# Side-chain swaps in a minibinder for an Imm7 family immunity protein

The target was an Imm7 family immunity protein from Thermomonospora, or possibly one domain of it. Its binding site comprised a helix, a strand and the adjoining loop, and the binder was a 67-residue miniprotein.

Target sequence: MSVRGTSWVCEGVGRPARDGLEHSGRGAGVYQVTGWFVVRASPGDTELAEEGRVHREIAELVGGFGWAGHFQMKVVNGEGFVTVATLTNHRGGEAADLELFLRELCRVAPGSYGLLHEWDDETTEWPGENAFKVYVLARGRVTVREDPFFSPLVPTIEDPYDPTA

Starting binder: MSKKDREKLRKVLELIAEKGDELTDEEMKDLVFLIKMIMPNVDLDPEKSKEELKKQAQKALDEIFGN

Here is the predicted structure of the unmutated complex.
Amino acid sequence: MSVRGTSWVCEGVGRPARDGLEHSGRGAGVYQVTGWFVVRASPGDTELAEEGRVHREIAELVGGFGWAGHFQMKVVNGEGFVTVATLTNHRGGEAADLELFLRELCRVAPGSYGLLHEWDDETTEWPGENAFKVYVLARGRVTVREDPFFSPLVPTIEDPYDPTA
Amino acid sequence: MSKKDREKLRKVLELIAEKGDELTDEEMKDLVFLIKMIMPNVDLDPEKSKEELKKQAQKALDEIFGN
């Protein structure tokens, strides 16, 4: 079986799916990241060989992170496309990889654009532990915003907990 | 594969087959990488000579796009 690997991914956000007896003291921290990016060498016209170079550089960077498939690059509808999605217990080496990725994508492929949503429930910095921080990447730059649609803790979209269930 | 994927694949293969002598070795590797991102099973070996890669690209064009 399977669970070699250690613990399955943390299940802190959302439901207490497994066996309602485990509780509360579990899932001490959450660092959640989701994002997507279109990789393009330049905002304007670009020769195919340069697109190839840019794709190779970014694919090698992403491939070196070791996220076991949770940080991938592929071609979708004629465009280089990167996805990232993971949830860990603490902000750790994944944050450094993401920072490097954003910086290198801006430097190597300024035609790229995309979004990265980040939630760190242990953060003491803006936008706080009950907000998603959104990195907006476009035209060789990253700007940062708070997600205006949802908050991660005690989300208002869930039904109240029903202990009789 | 989307229509845009197929069109990009055709353009890159044509560039290699028709103008490969005008490309540097590094440009050839970059283009082969791009092809493999679109269609991983294409029979192109980036370690081959330009002459071999031009032949492989033409063969791939014939097999994938016909004639």

All structures and outcomes were computed rather than measured, so each statement about binding is a prediction from a modelled interface.

The target's helix presented Leu48, Ala49, Glu51, Gly52, Arg53, His55, Arg56 and Ala59. Its strand ran from Met73 to Val76, followed by Asn77 and Gly78 in the loop. The binder's first helix reached that loop and Leu48, while its second lay across the target's helix and strand. Every swap was made in the reference, the best binder so far, which was initially the starting sequence.

## Phenylalanine in place of Lys4 and histidine in place of Leu31

With both swaps in place, the target was predicted to be engaged far worse than by the reference. Binder Lys4 had rested against target Asn77, and binder Leu31 against target Leu48 and Ala49. The new design had no reliable docking arrangement. Polar histidine may have suited that hydrophobic patch poorly, but the paired swaps could not be judged separately.

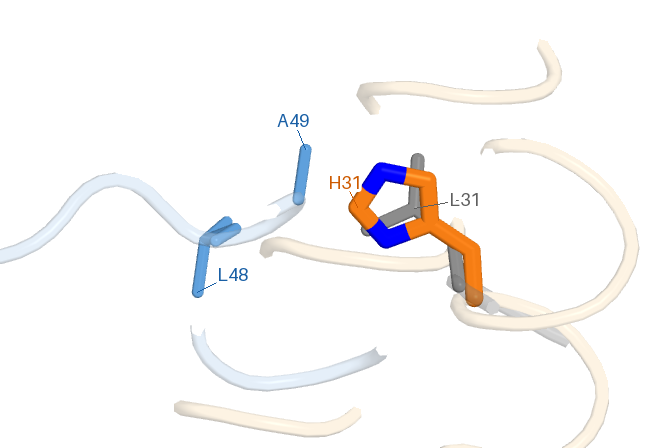
Histidine in place of binder Leu31 near target Leu48 and Ala49, with the old side chain gray, the new one orange and target residues blue. In every panel, a dashed line is a polar contact in that particular model; the text goes by what most predictions agree on, which may be fewer bonds.

## Arginine in place of Lys4 and tyrosine in place of Leu31

Once these swaps were made, binding was expected to fall sharply, and again the model found no convincing complex. Arginine preserved the positive charge near target Asn77, whereas tyrosine brought a rigid ring to target Leu48 and Ala49. This cast suspicion on binder position 31 without isolating it.

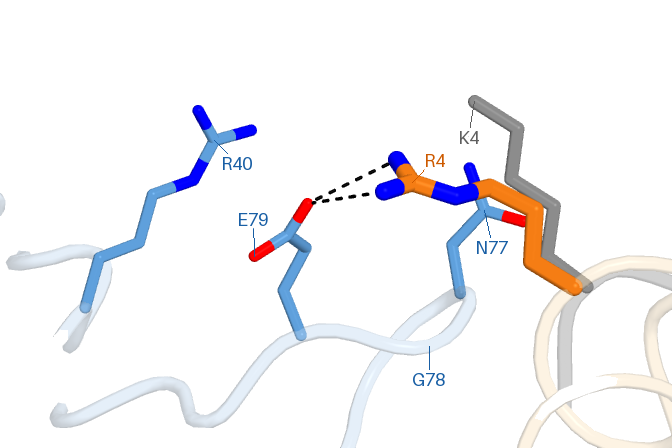
Arginine in place of binder Lys4, with target Arg40, Asn77, Gly78 and Glu79.

## Valine in place of Lys11 and tryptophan in place of Ile38

The prediction for this pair was that binding went steeply down. Binder Lys11 had only grazed target Leu48, while binder Ile38 had sat against target Val75. The design could not be placed with confidence. Tryptophan may have crowded the strand, although valine, which favors helices less than lysine does, could also have contributed.

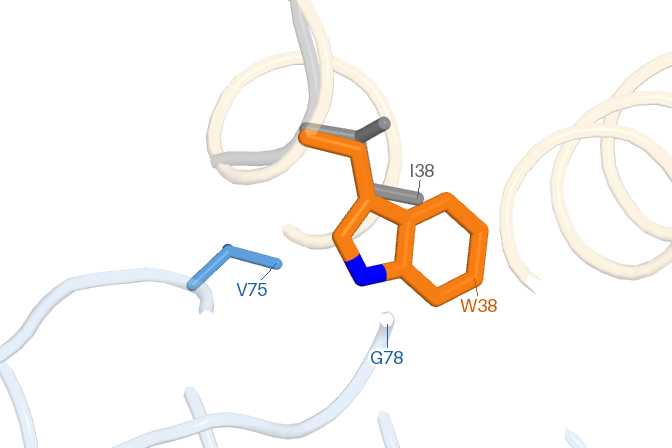
Tryptophan in place of binder Ile38, with target Val75 and Gly78.

## Glutamine in place of Asp5

What this swap did to predicted binding was leave it about the same. Binder Asp5 had hydrogen-bonded to the backbone of target Asn77 and Gly78. Glutamine gave up those bonds and lay against target Val75 and Asn77. Binder Leu34 also lost contact with target His55, and binder Met37 with target Lys74. The new packing may have offset these losses, but the reference kept aspartate.

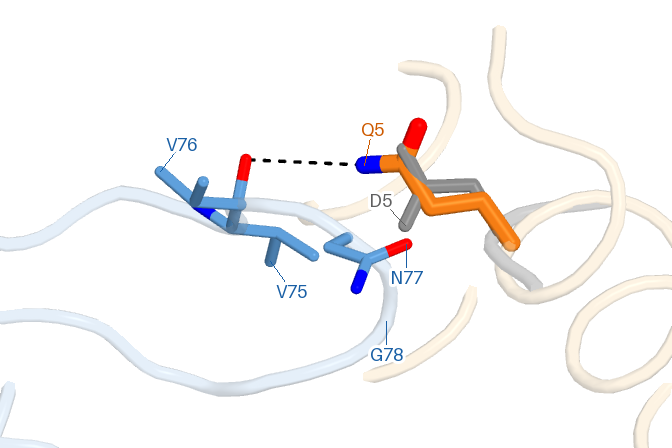
Glutamine in place of binder Asp5, with target Val75, Val76, Asn77 and Gly78.

## Arginine in place of Leu34

For this design, predicted binding was much lower. Binder Leu34 had covered target Gly52 and His55, and with arginine no dependable binding mode emerged. Glycine has no side chain, so a partner can lie close to the helix backbone there. Burying a positive charge on that surface was probably costly, even with target Glu51 nearby.

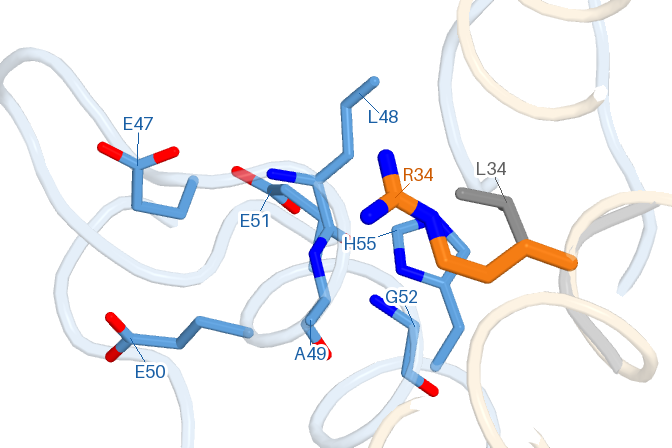
Arginine in place of binder Leu34, laid onto the earlier design's pose near target Glu51, Gly52 and His55.

## Asparagine in place of Phe33

With asparagine here, the modelled binder engaged the target far worse than the reference did. The ring of binder Phe33 had spanned target His55, Arg56 and Ala59, whereas the new design had no trustworthy placement. A short, polar amide probably could not replace that broad nonpolar surface.

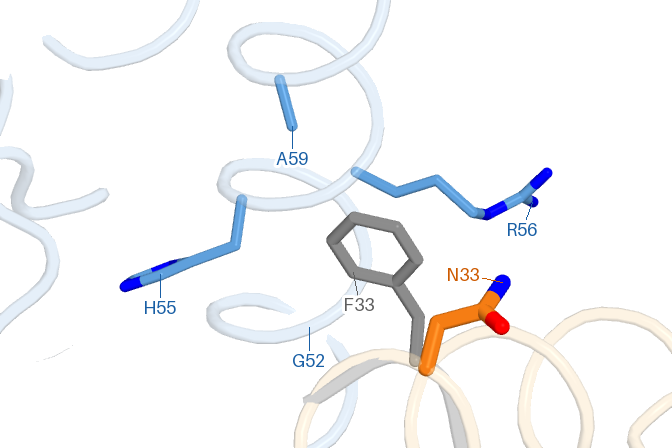
Asparagine in place of binder Phe33, laid onto the earlier design's pose near target His55, Arg56 and Ala59.

## Tyrosine in place of Glu26

Once tyrosine was introduced, binding was expected to decrease greatly. Binder Glu26 had formed a salt bridge with target Arg56, but tyrosine made no persistent contact with the target. Although aromatic rings can stack against arginine, this position appeared to need the negative charge.

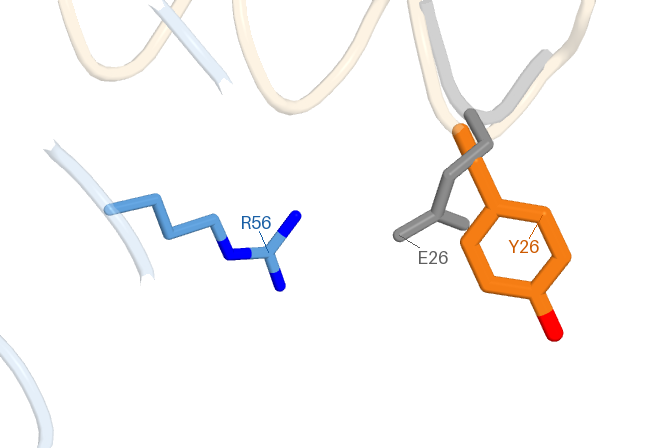
Tyrosine in place of binder Glu26, with target Arg56.

## Glutamate in place of Pro46

The computed verdict was that binding stayed essentially flat. Position 46 lay in a binder loop, where neither proline nor glutamate kept contact with the target. The added charge presumably faced solvent, and the swap was not retained.

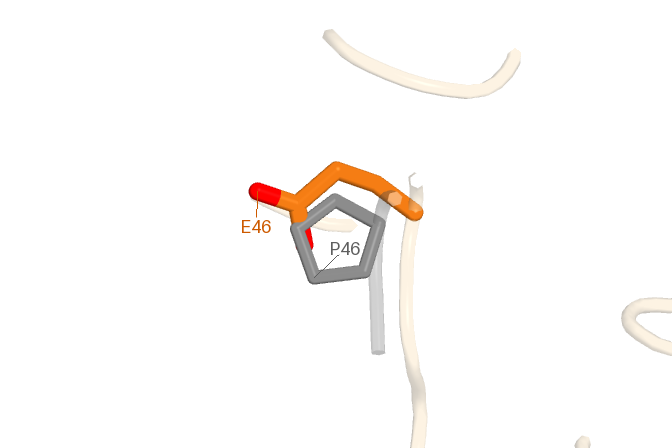
Glutamate in place of binder Pro46, with no target residue close enough to be drawn.

## Aspartate in place of Pro46

This swap left predicted binding much as it was. Like proline, aspartate had no lasting partner on the target. Two acids of different lengths had now made little difference, suggesting a tolerant loop position, and the reference kept proline.

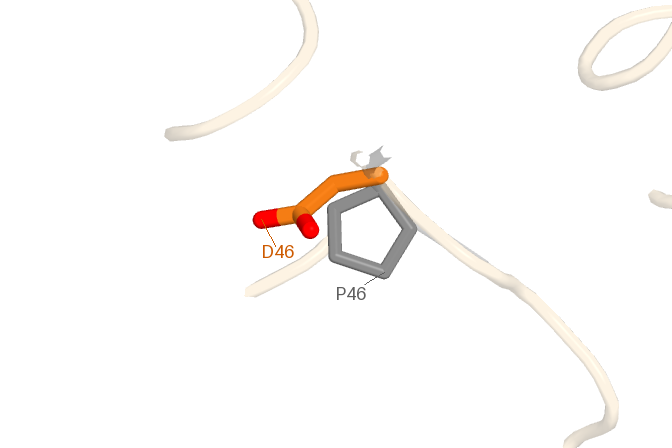
Aspartate in place of binder Pro46, with no target residue close enough to be drawn.

## Valine in place of Ser2 and arginine in place of Lys8

For this pair, predicted binding was far lower. Binder Ser2 had hydrogen-bonded to target Asn77, and binder Lys8 to the backbone of target Gly78. No credible complex remained. Valine lacks serine's hydroxyl, and arginine presents its hydrogen-bond donors differently from lysine, so either swap could have disturbed the hold on the target's loop.

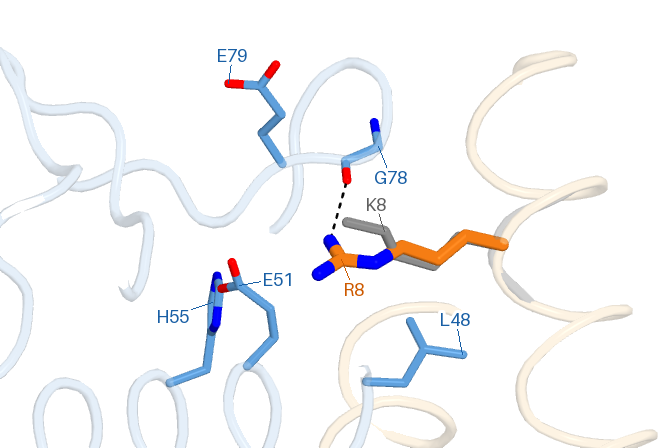
Arginine in place of binder Lys8, with target Leu48, Glu51, His55, Gly78 and Glu79.

## Arginine in place of Leu31

With arginine in place, the target was expected to be engaged much more poorly than by the reference. Binder Leu31 had nestled against target Leu48 and Ala49, and replacing it alone left the docking uncertain. Those nonpolar residues offered nothing to balance a charge, which probably explained the result.

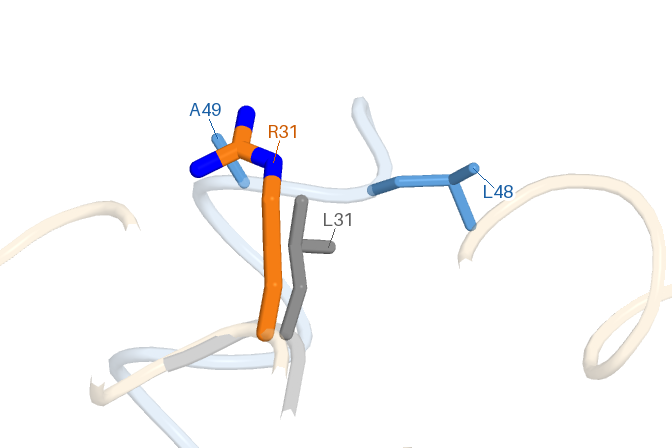
Arginine in place of binder Leu31, with target Leu48 and Ala49.

## Tyrosine in place of Phe33

Once this swap was made, binding was expected to decrease relative to the reference. Tyrosine touched the same target residues as phenylalanine, namely His55, Arg56 and Ala59, so the contacts did not explain the decline. Taken with the larger predicted loss for asparagine, it suggested a preference for a ring without polar groups.

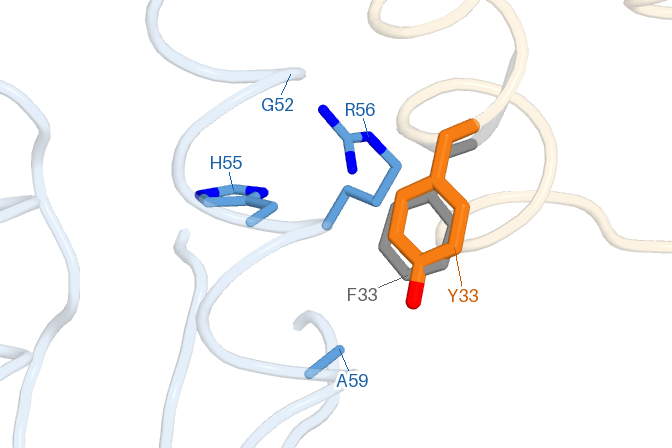
Tyrosine in place of binder Phe33, with target Gly52, His55, Arg56 and Ala59.

## Asparagine in place of Lys4 and glutamine in place of Glu27

The prediction for these swaps was that binding went up. Binder Lys4 had simply leaned on target Asn77, whereas asparagine kept that contact and added a hydrogen bond. Binder Gln27 touched target Ala49 as glutamate had, but without placing a charge beside a nonpolar residue. Either could have helped, and both were carried into the new reference.

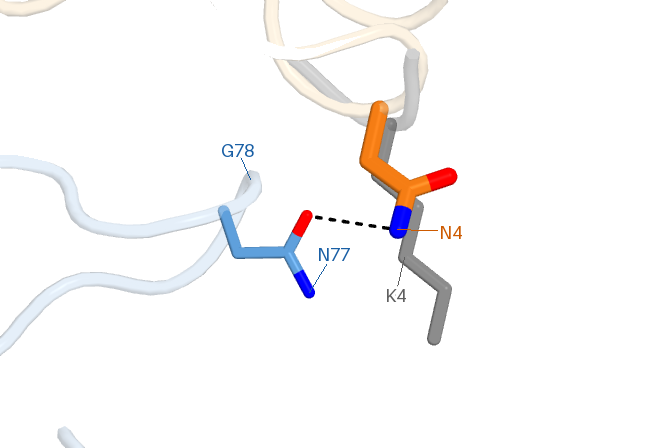
Asparagine in place of binder Lys4, with target Asn77 and Gly78.

## Tyrosine in place of Leu31

What tyrosine alone did to predicted binding was weaken it severely. Leucine's fit against target Leu48 and Ala49 gave way to a complex that could not be modelled confidently. Histidine, arginine and tyrosine had now all appeared at binder position 31 in designs with large predicted losses. The site seemed to require a compact aliphatic side chain.

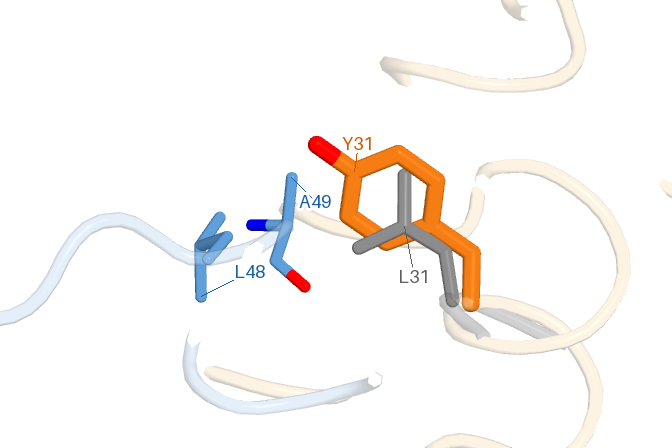
Tyrosine in place of binder Leu31, with target Leu48 and Ala49.

## Tyrosine in place of Leu34

For this swap, predicted binding was higher. Binder Tyr34 preserved leucine's contacts with target Gly52 and His55 and extended to target Glu51, although binder Phe33 lost touch with target His55. A flat, neutral ring probably covered the surface over the glycine well. Since this larger residue was accepted, arginine's earlier difficulty seemed more a matter of charge or shape than of size. This design became the reference.

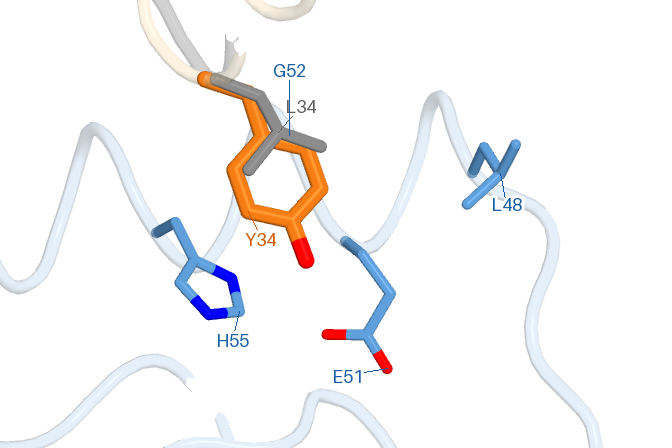
Tyrosine in place of binder Leu34, with target Leu48, Glu51, Gly52 and His55.

## Alanine in place of Ile35

With alanine in place, the target was predicted to be engaged better than by the reference. Neither residue at binder position 35 made sustained contact with the target, so any explanation was indirect. Alanine favors helices and may have steadied the second helix or let its neighbors settle. The swap was carried forward.

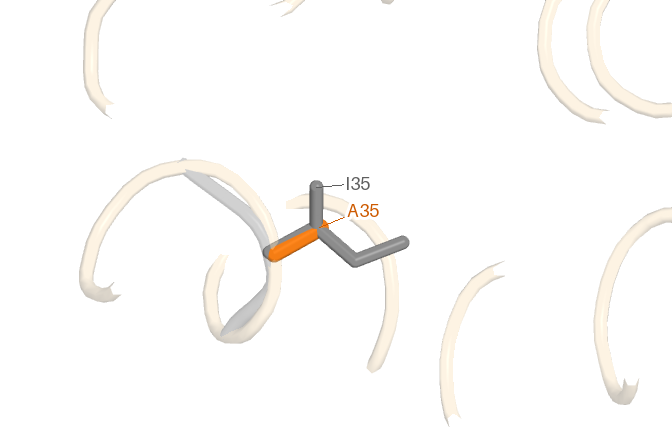
Alanine in place of binder Ile35, with no target residue close enough to be drawn.

## Glycine in place of Asp30

Once glycine was introduced, binding was expected to decrease. Binder Asp30 had lain against target Gly52 and Arg53 and formed a salt bridge with target Arg56, whereas glycine only brushed all three. Binder Phe33 regained target His55, but binder Tyr34 lost target Glu51. The missing charge and a more flexible helix were both plausible causes, and aspartate stayed.

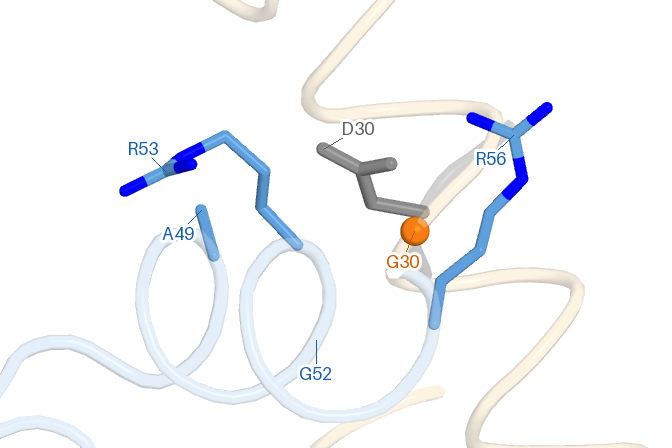
Glycine in place of binder Asp30, with target Ala49, Gly52, Arg53 and Arg56.

## Glutamine in place of Met37

The computed verdict was that binding went down. Binder Met37 had bridged His55 on the target's helix and Met73 and Val75 on its strand. Glutamine kept only the His55 contact, and the return of binder Phe33 to that histidine did not compensate. Although similar in length to methionine, glutamine was probably too polar for the strand's hydrophobic side chains, so the reference was unchanged.

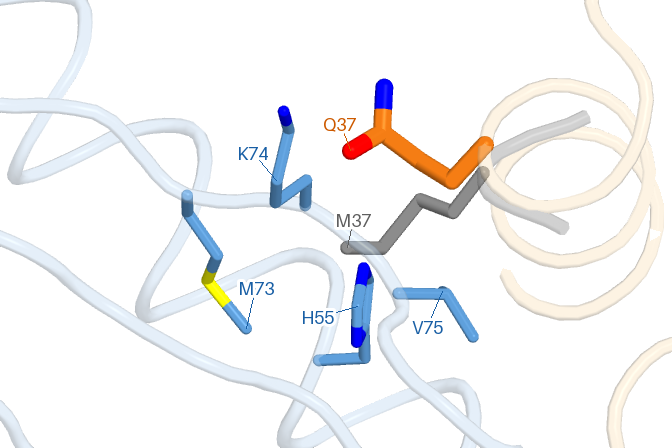
Glutamine in place of binder Met37, with target His55, Met73, Lys74 and Val75.

## The best design and what the target favored

The best design carried asparagine in place of Lys4, glutamine in place of Glu27, tyrosine in place of Leu34 and alanine in place of Ile35. It was predicted to bind far better than the starting binder, and its interface was modelled with confidence.

Final binder: MSKNDREKLRKVLELIAEKGDELTDEQMKDLVFYAKMIMPNVDLDPEKSKEELKKQAQKALDEIFGN

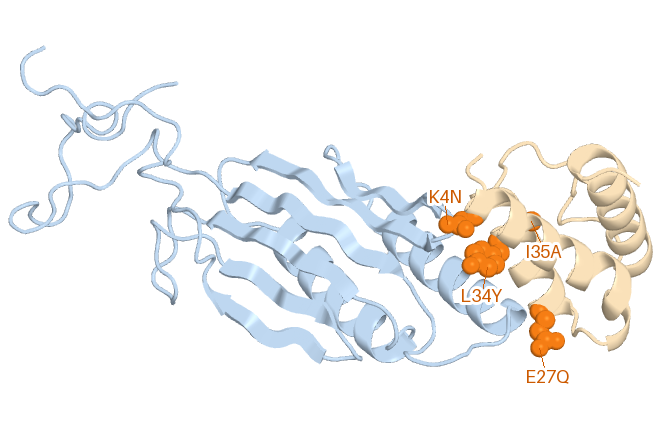
The whole final complex, with the target pale blue, the binder pale orange and the side chains that differ from the start shown as orange spheres.

The predictions favored a largely nonpolar center on the binder's second helix. This meant leucine at 31 against target Leu48 and Ala49, phenylalanine at 33 against target Arg56 and Ala59, tyrosine at 34 over target Glu51, Gly52 and His55, and methionine at 37 reaching target Met73 and Val75. Binder Ile38 also met target Val75, though it was never varied alone. Away from direct contact, alanine was preferred to isoleucine at binder position 35.

Around this center, the predictions favored acids at binder positions 26 and 30, both paired with target Arg56. Binder Ser2, Asn4, Asp5 and Lys8 supplied hydrogen bonds to the target's Asn77 and Gly78, although glutamine served about equally at position 5. The benefit of binder Asn4 was established only together with Gln27.

The swaps to avoid, on these predictions, were those that put tyrosine or arginine at binder position 31, arginine at 34, or polar groups at 33 or 37, and those that removed either acid facing target Arg56.